Antibody Changes Against a DUF3151 Domain-Containing Protein

A proline sat in a helical stretch near the C-terminus of the target, offering a small, rigid, nonpolar surface. The target was a DUF3151 domain-containing protein from Corynebacterium hindlerae, possibly just one domain of it, and the binder was an antibody Fv. All structures were computed, as was every verdict on whether a change helped, hurt or preserved binding; nothing was measured.

Target sequence: MQLTPPPVHVPAFNSTDPYQCPGNPEAWALMAEQATDPLVKYAFARTGYHRGLDLLRANGWKGYGPVPASHAPNLGVLKAIAQLALAARAIGEDSEYDRCRALLSDCDNSVVGPLLG

Starting design: VH: EVQLQESGPSLVKPSQTLSLTCSVTGDSISRHFWSWIRKFPGNKLEYMGYIFSETLFDYHPSLKSRISITRDTSKNQYYLQLNSVTTEDTATYYCASYDGDVWGAGTTVTVSS VL: DIVLTQSPATLSVTPGDSVSLSCRASQSVSKDLHWYQQKSHESPRLLIKYASTRLSGIPSRFSGSGSGTDFTLSINSVETEDFGMYFCQQTYTGLSTFGGGTKLEIK

Folding the sequences together gives this model.
Amino acid sequence: MQLTPPPVHVPAFNSTDPYQCPGNPEAWALMAEQATDPLVKYAFARTGYHRGLDLLRANGWKGYGPVPASHAPNLGVLKAIAQLALAARAIGEDSEYDRCRALLSDCDNSVVGPLLG
Amino acid sequence: EVQLQESGPSLVKPSQTLSLTCSVTGDSISRHFWSWIRKFPGNKLEYMGYIFSETLFDYHPSLKSRISITRDTSKNQYYLQLNSVTTEDTATYYCASYDGDVWGAGTTVTVSS
Amino acid sequence: DIVLTQSPATLSVTPGDSVSLSCRASQSVSKDLHWYQQKSHESPRLLIKYASTRLSGIPSRFSGSGSGTDFTLSINSVETEDFGMYFCQQTYTGLSTFGGGTKLEIK
Repeated sequence: MQLTPPPVHVPAFNSTDPYQCPGNPEAWALMAEQATDPLVKYAFARTGYHRGLDLLRANGWKGYGPVPASHAPNLGVLKAIAQLALAARAIGEDSEYDRCRALLSDCDNSVVGPLLG
Repeated sequence: EVQLQESGPSLVKPSQTLSLTCSVTGDSISRHFWSWIRKFPGNKLEYMGYIFSETLFDYHPSLKSRISITRDTSKNQYYLQLNSVTTEDTATYYCASYDGDVWGAGTTVTVSS
Repeated sequence: DIVLTQSPATLSVTPGDSVSLSCRASQSVSKDLHWYQQKSHESPRLLIKYASTRLSGIPSRFSGSGSGTDFTLSINSVETEDFGMYFCQQTYTGLSTFGGGTKLEIK
């Protein structure tokens, strides 16, 4: 029998400037959100996604289970996952969109509608 | 246990601003998404909008020109402001969690001269 | 804007009857469709979330089914406390929408 993993809580960062805090998933999510070229947007979103998942694993994430937005620093990771879903759809990678949407829902279902809109 | 309670006027004159407060107990409002919903005479529900933070909120398209949803985390309250009301804004107004698990009791607002 | 169309507008039944309430979305909402009950002078009460997941404390006579655009709430053997309004709600988009409602009333 497998128990539900405990909620993951990532640490806060001091800046969303990727030159200051390149490990901050939210920094890259903001870059992706602001980019107008779909491939540039995808590149930034992929970076934020990678940084976000590394941060989750460093803080006890087992590849599934709660990452609640109620812990404010977690919202940056959730935004990074959402930006990859949006960027993937924009370049026609529908299977990647579906995977990212499912991952976001497993983390915190309450943010899926608002973040993917 | 999370509880929500609406407060505000029951009567507002046309062209005035309707202002309602939702007081939340049992958890911090900063941890969740919160909604305003209204029920018109005739049992029709309208989703008015949600707030999570000052940078993460949205409003029903038909209301965007005259609605504002805000929060005050120090008071654990969030607010509805609806400008330039008409008799068509007469409704029962509810605050609720975004996921629909918790609702206030509702407050009936009549817009009449 | 996603439109949810509920039918019928009114169901008149005798306690003990079984009924089905329909909700149809103007575009796919996946399984992000929820069912509420609202009795006179009460706040809405969530019955079913994500098309088919019954909330704790909701009687087993309530069940939900569907995905995409067509959804059904079923009530087996309606009881007198079940009369009232029933609404569907989608949360697939961040701005949720509600259906127009079905009134369940005694015949």

The prefixes H: and L: mark the antibody's heavy and light chains, and unprefixed residues, such as that proline, P114, belong to the target. Numbering runs sequentially along each chain rather than following an antibody scheme. Each candidate was made from the running best, initially the starting design, and compared with it.

Candidate 1. The change H:Y50H put histidine in place of a CDR-H2 tyrosine that lay against P114. The variant was predicted to suffer a large loss in affinity and was dropped. It could not be placed reliably on the target, so its contacts were unknown. Aromatic faces pair well with proline rings, and the smaller, more polar histidine may have made a poorer partner.

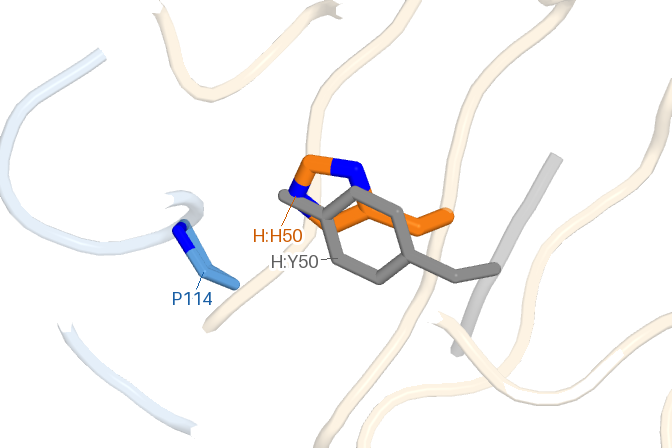
H:Y50H near P114, with the old side chain in gray, the new one in orange and target residues in blue. Only one of the repeated predictions is pictured each time, with dashes for its possible hydrogen bonds; the text goes by what most predictions agree on, which may be fewer bonds.

Candidate 2. H:L56F enlarged a CDR-H2 leucine that touched L115. Versus the running best, it was predicted to bind about equally well, and the leucine stayed. The phenylalanine reached both P114 and L115. This nonpolar patch apparently accepted either large hydrophobic side chain, with no reward for the added contact.

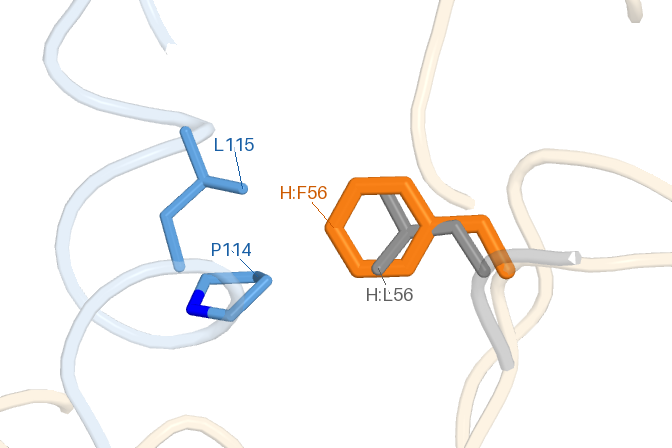
H:L56F beside P114 and L115.

Candidate 3. L:S96L replaced a CDR-L3 serine that had no consistent contact with the target. The computed outcome was positive for binding, and this candidate became the running best. The leucine also stayed clear of the target, so contacts did not explain the gain. Better packing within the antibody was one possibility.

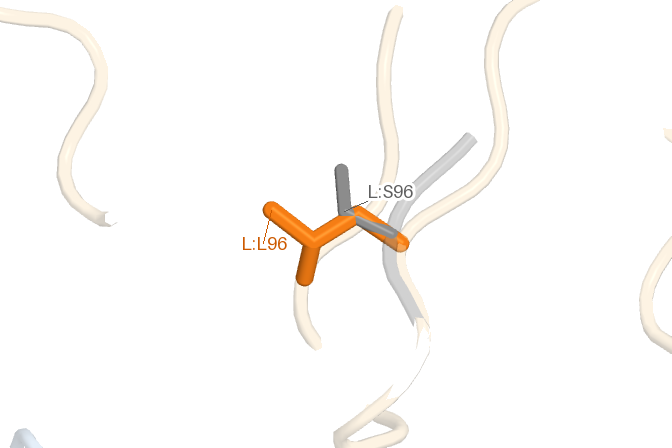
L:S96L, with no target residue close enough to draw.

Candidate 4. H:R31G removed a CDR-H1 arginine side chain that rested against S70, in a target loop. With this change, predicted binding came out stronger than for the running best, and it was carried forward. The glycine only grazed S70. The arginine had formed no salt bridge, so its contact may not have repaid the cost of fitting a side chain there.

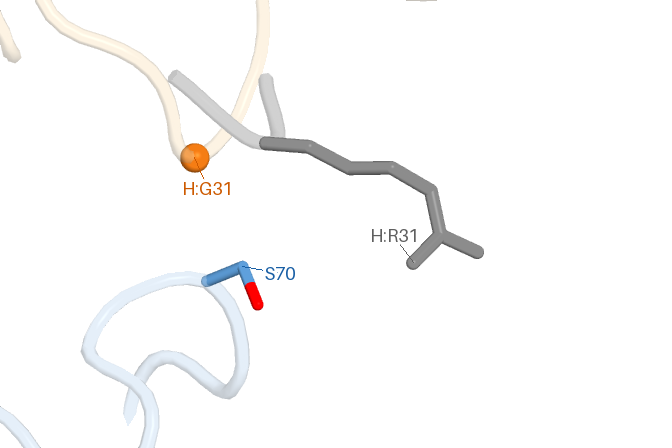
H:R31G next to S70.

Candidate 5. Two conservative changes came together, H:D101E in CDR-H3 and L:T91S in CDR-L3, at positions with no lasting hold on the target. The variant showed a predicted gain in affinity, and both changes entered the running best. Neither new residue engaged the target either. Contacts offered no explanation, and neither change could be credited separately.

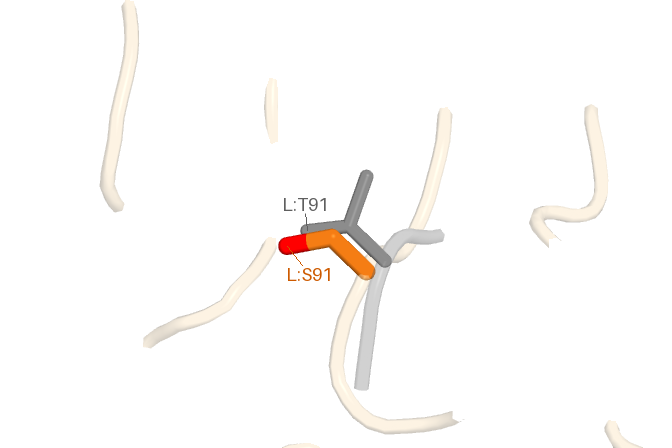
L:T91S, with no target residue within drawing range.

Candidate 6. L:Y92G stripped the side chain from a CDR-L3 tyrosine that lay against the helical residue R101 and made a backbone hydrogen bond to it. Versus the running best, it was predicted to bind far worse and was discarded. The glycine kept neither interaction. An aromatic ring can lie along an arginine's chain and flat charged end, and this one may also have steadied the loop for hydrogen bonding.

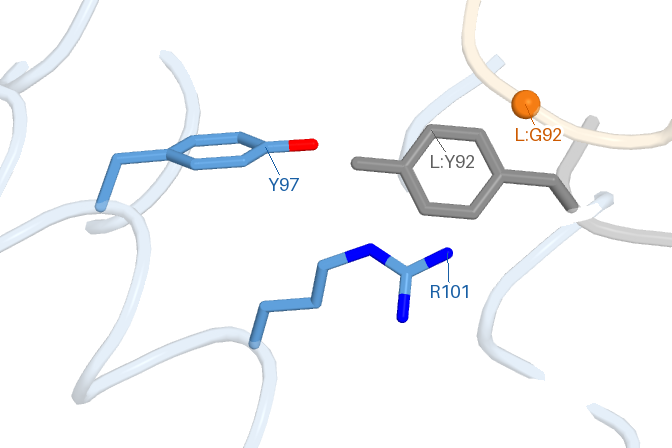
L:Y92G with Y97 and R101.

Candidate 7. L:D32R reversed the charge of a CDR-L1 aspartate that formed a salt bridge with R101, while L:G94T replaced a CDR-L3 glycine whose backbone was hydrogen-bonded to that of G113. The computed outcome was strongly negative for binding, and neither change was kept. L:R32 put positive charge near R101, and L:T94 met L115 and L116 instead of bonding to G113.

The wider interface shifted too. H:T55 gained a backbone hydrogen bond to K79 and H:Y98 met G113, but H:L56 left L115, and the hydrogen bonds from L:Y50 to N109 and from L:Y92 to R101 disappeared. Charge repulsion and crowding were both plausible causes, which this pair could not separate.

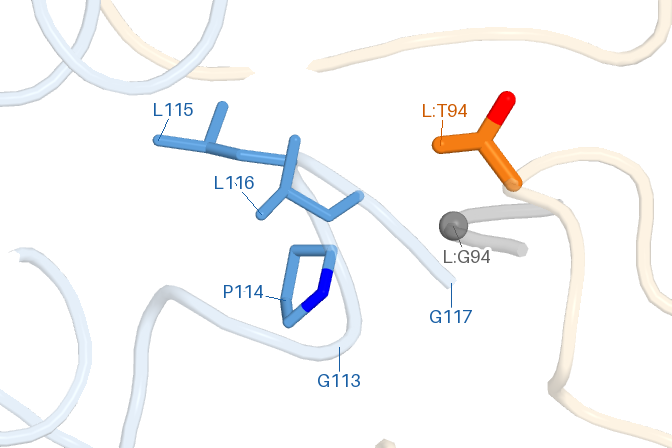
L:G94T beside the stretch from G113 to G117, with the old binder laid onto the new pose.

Candidate 8. L:G94A added just a methyl group to the glycine that bonded to G113. With it, predicted binding came out much weaker than for the running best, so the glycine remained. The alanine touched G113 and P114 but, like threonine before it, lacked the hydrogen bond. Any side chain here may have obstructed the close approach of the backbones or disfavored the loop shape it required.

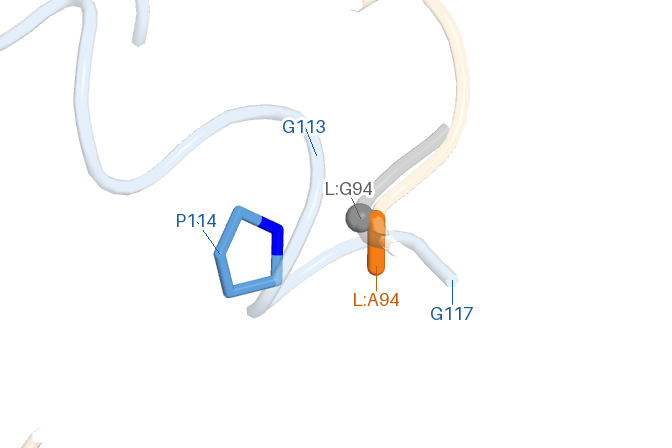
L:G94A with G113, P114 and G117.

Candidate 9. L:Y92D exchanged the tyrosine lying against R101 for an acidic residue. The variant was predicted to lose a great deal of affinity and was set aside. The aspartate formed a salt bridge with R101, but the packing and backbone hydrogen bond were gone. Since L:D32 already supplied a counter-charge, another was probably worth less than the ring's broad surface.

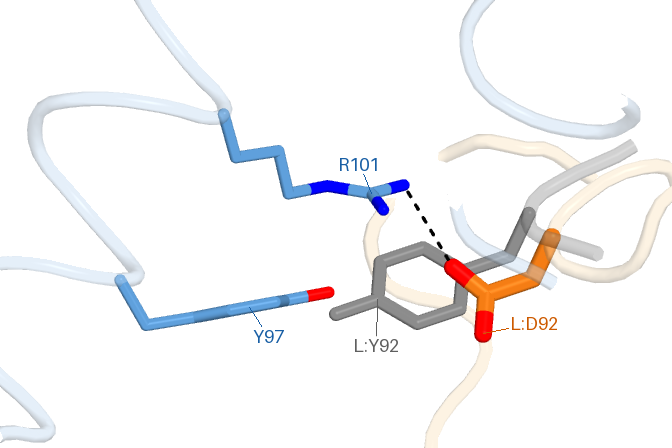
L:Y92D with Y97 and R101.

Candidate 10. H:G31T gave a side chain back to the CDR-H1 position where glycine only brushed S70. Versus the running best, it was predicted to bind worse, and the glycine was retained. The threonine pressed against S70, as the original arginine had. Both fared worse than glycine, suggesting that room or backbone flexibility mattered more here than contact.

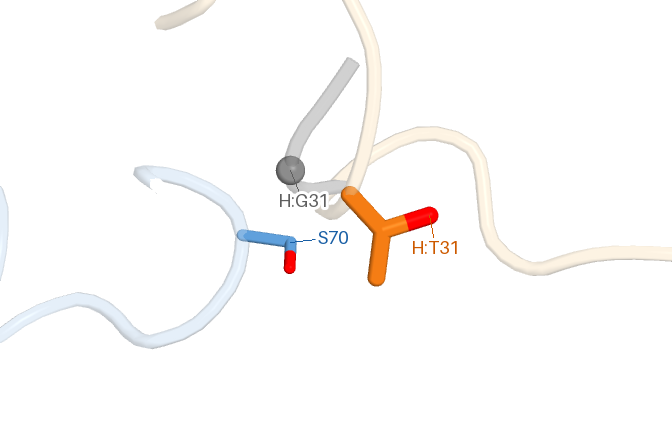
H:G31T next to S70.

Candidate 11. L:Y92N put a small, neutral amide in place of the tyrosine that covered and hydrogen-bonded to R101. The computed outcome was heavily negative for binding, and the running best stood. The asparagine made only glancing contact with R101 and G113. Together with the glycine and aspartate results, this pointed to a need for the tyrosine's size and shape.

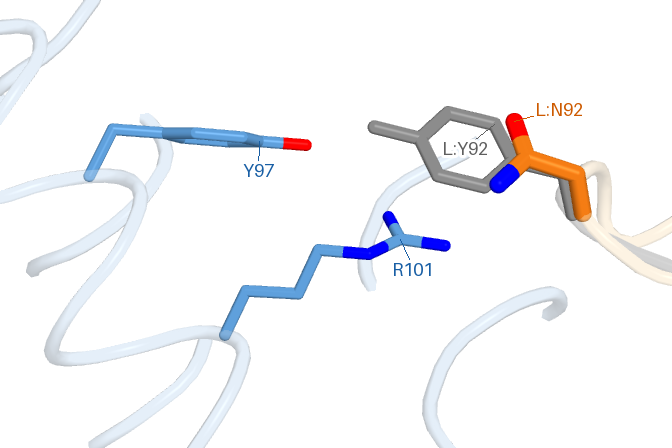
L:Y92N with Y97 and R101.

Candidate 12. H:Y98I swapped a CDR-H3 tyrosine resting on P114 for a branched aliphatic residue. With this change, predicted binding came out far weaker than for the running best, and it was not adopted. The isoleucine still touched P114, and H:G31 gained a backbone-to-backbone hydrogen bond with S70, but L:Y50 lost its bond to N109. A flat ring probably suited the proline better and helped keep the antibody seated.

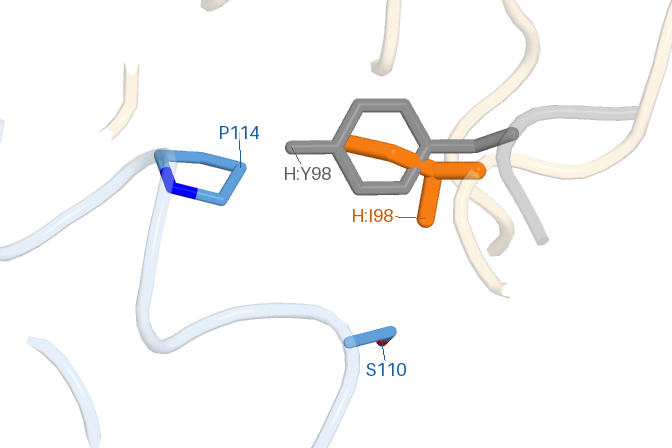
H:Y98I with S110 and P114.

Candidate 13. H:L56G removed the CDR-H2 leucine side chain, which in the running best touched both L75 and L115. The variant showed a large predicted loss in affinity and was dropped. Modelling gave no trustworthy arrangement of the complex. Because phenylalanine had been tolerated, the likely requirement was enough hydrophobic bulk to cover the target's leucines.

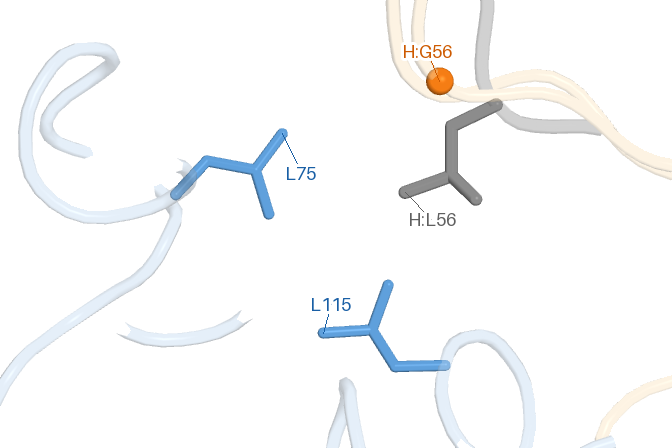
H:L56G with L75 and L115.

Candidate 14. H:F33M replaced a CDR-H1 phenylalanine that nestled against S110, V111 and P114. Versus the running best, it was predicted to bind much worse, so the phenylalanine stayed. The methionine reached the same residues, leaving the loss unexplained by contacts alone. A flexible chain may have fitted this helical surface less snugly than a rigid ring.

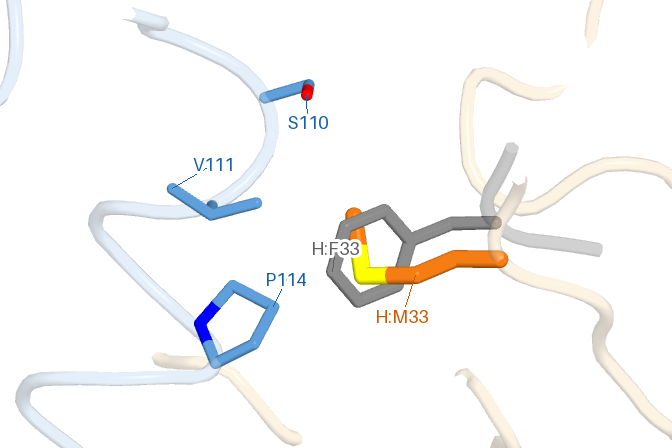
H:F33M with S110, V111 and P114.

Candidate 15. H:L56V shortened the leucine touching L75 and L115, and L:Y92R replaced the tyrosine lying against R101. The computed outcome was sharply negative for binding, and both changes were discarded. The valine left L115 and only skimmed L75 and K79. The arginine still lay against R101, but brought like charges together and lacked the backbone hydrogen bond. Either change could have caused the loss.

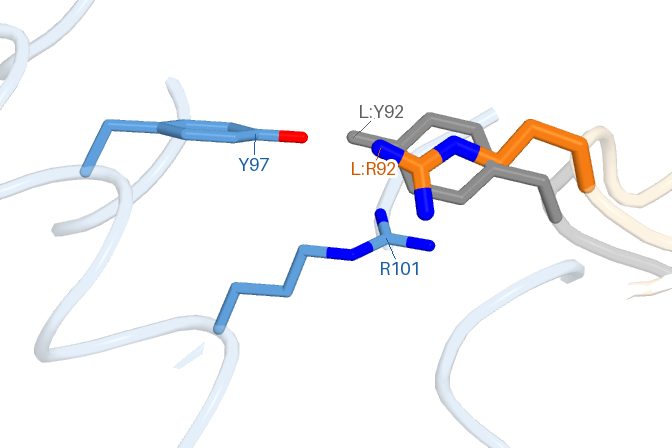
L:Y92R with Y97 and R101.

Candidate 16. H:F52I replaced a CDR-H2 phenylalanine that contacted A69 and L75, while L:Y92P put proline in place of the tyrosine at R101. With these changes, predicted binding came out far weaker than for the running best, and neither was kept. No dependable binding geometry emerged. Losing either ring, or constraining CDR-L3 with proline, might have been responsible.

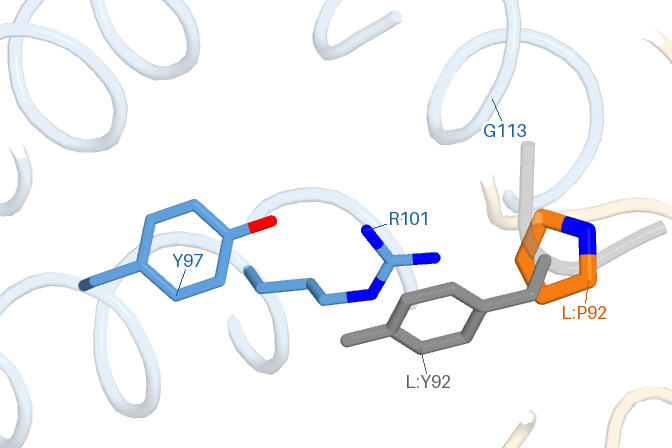
L:Y92P with Y97, R101 and G113, the variant laid onto the earlier design's pose.

The overall best was candidate 5, carrying H:R31G, H:D101E, L:T91S and L:S96L. It was predicted to bind far better than the starting design, and its interface was modelled with confidence.

Final design: VH: EVQLQESGPSLVKPSQTLSLTCSVTGDSISGHFWSWIRKFPGNKLEYMGYIFSETLFDYHPSLKSRISITRDTSKNQYYLQLNSVTTEDTATYYCASYDGEVWGAGTTVTVSS VL: DIVLTQSPATLSVTPGDSVSLSCRASQSVSKDLHWYQQKSHESPRLLIKYASTRLSGIPSRFSGSGSGTDFTLSINSVETEDFGMYFCQQSYTGLLTFGGGTKLEIK

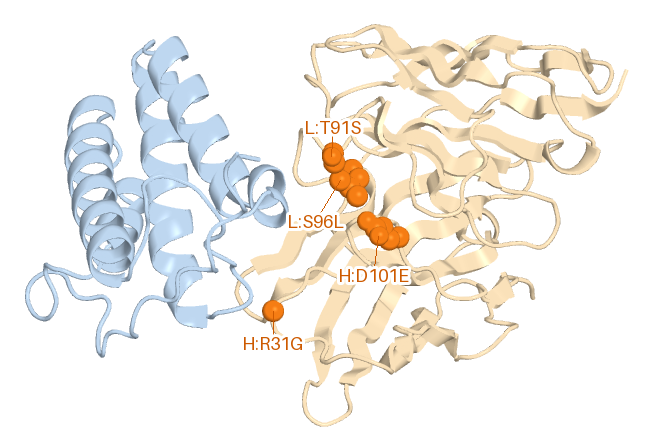
The whole final complex, with the target in pale blue, the binder in pale orange and side chains that differ from the start as orange spheres.

The predictions favored aromatic rings around P114, supplied by H:F33, H:Y50 and H:Y98, and a large hydrophobic residue at H:56, either leucine or phenylalanine, against L115. At R101 they favored tyrosine at L:92, alongside the salt bridge from L:D32. Glycine was preferred at L:94, for the backbone bond to G113, and at H:31, facing S70. The final interface also included H:F52 against A69 and L75, L:Y50 hydrogen-bonded to N109 and L:T93 against G117, though these residues, like L:D32, were never changed on their own.

The predictions argued against shrinking those rings or making them aliphatic, trading the ring at R101 for a salt bridge, and adding side chains at the two glycines. Positive charge near R101 looked unpromising, but appeared only in paired changes. What they favored overall was an intact aromatic core, room beside S70, and adjustments just outside the contact surface: leucine at L:96, and glutamate at H:101 together with serine at L:91.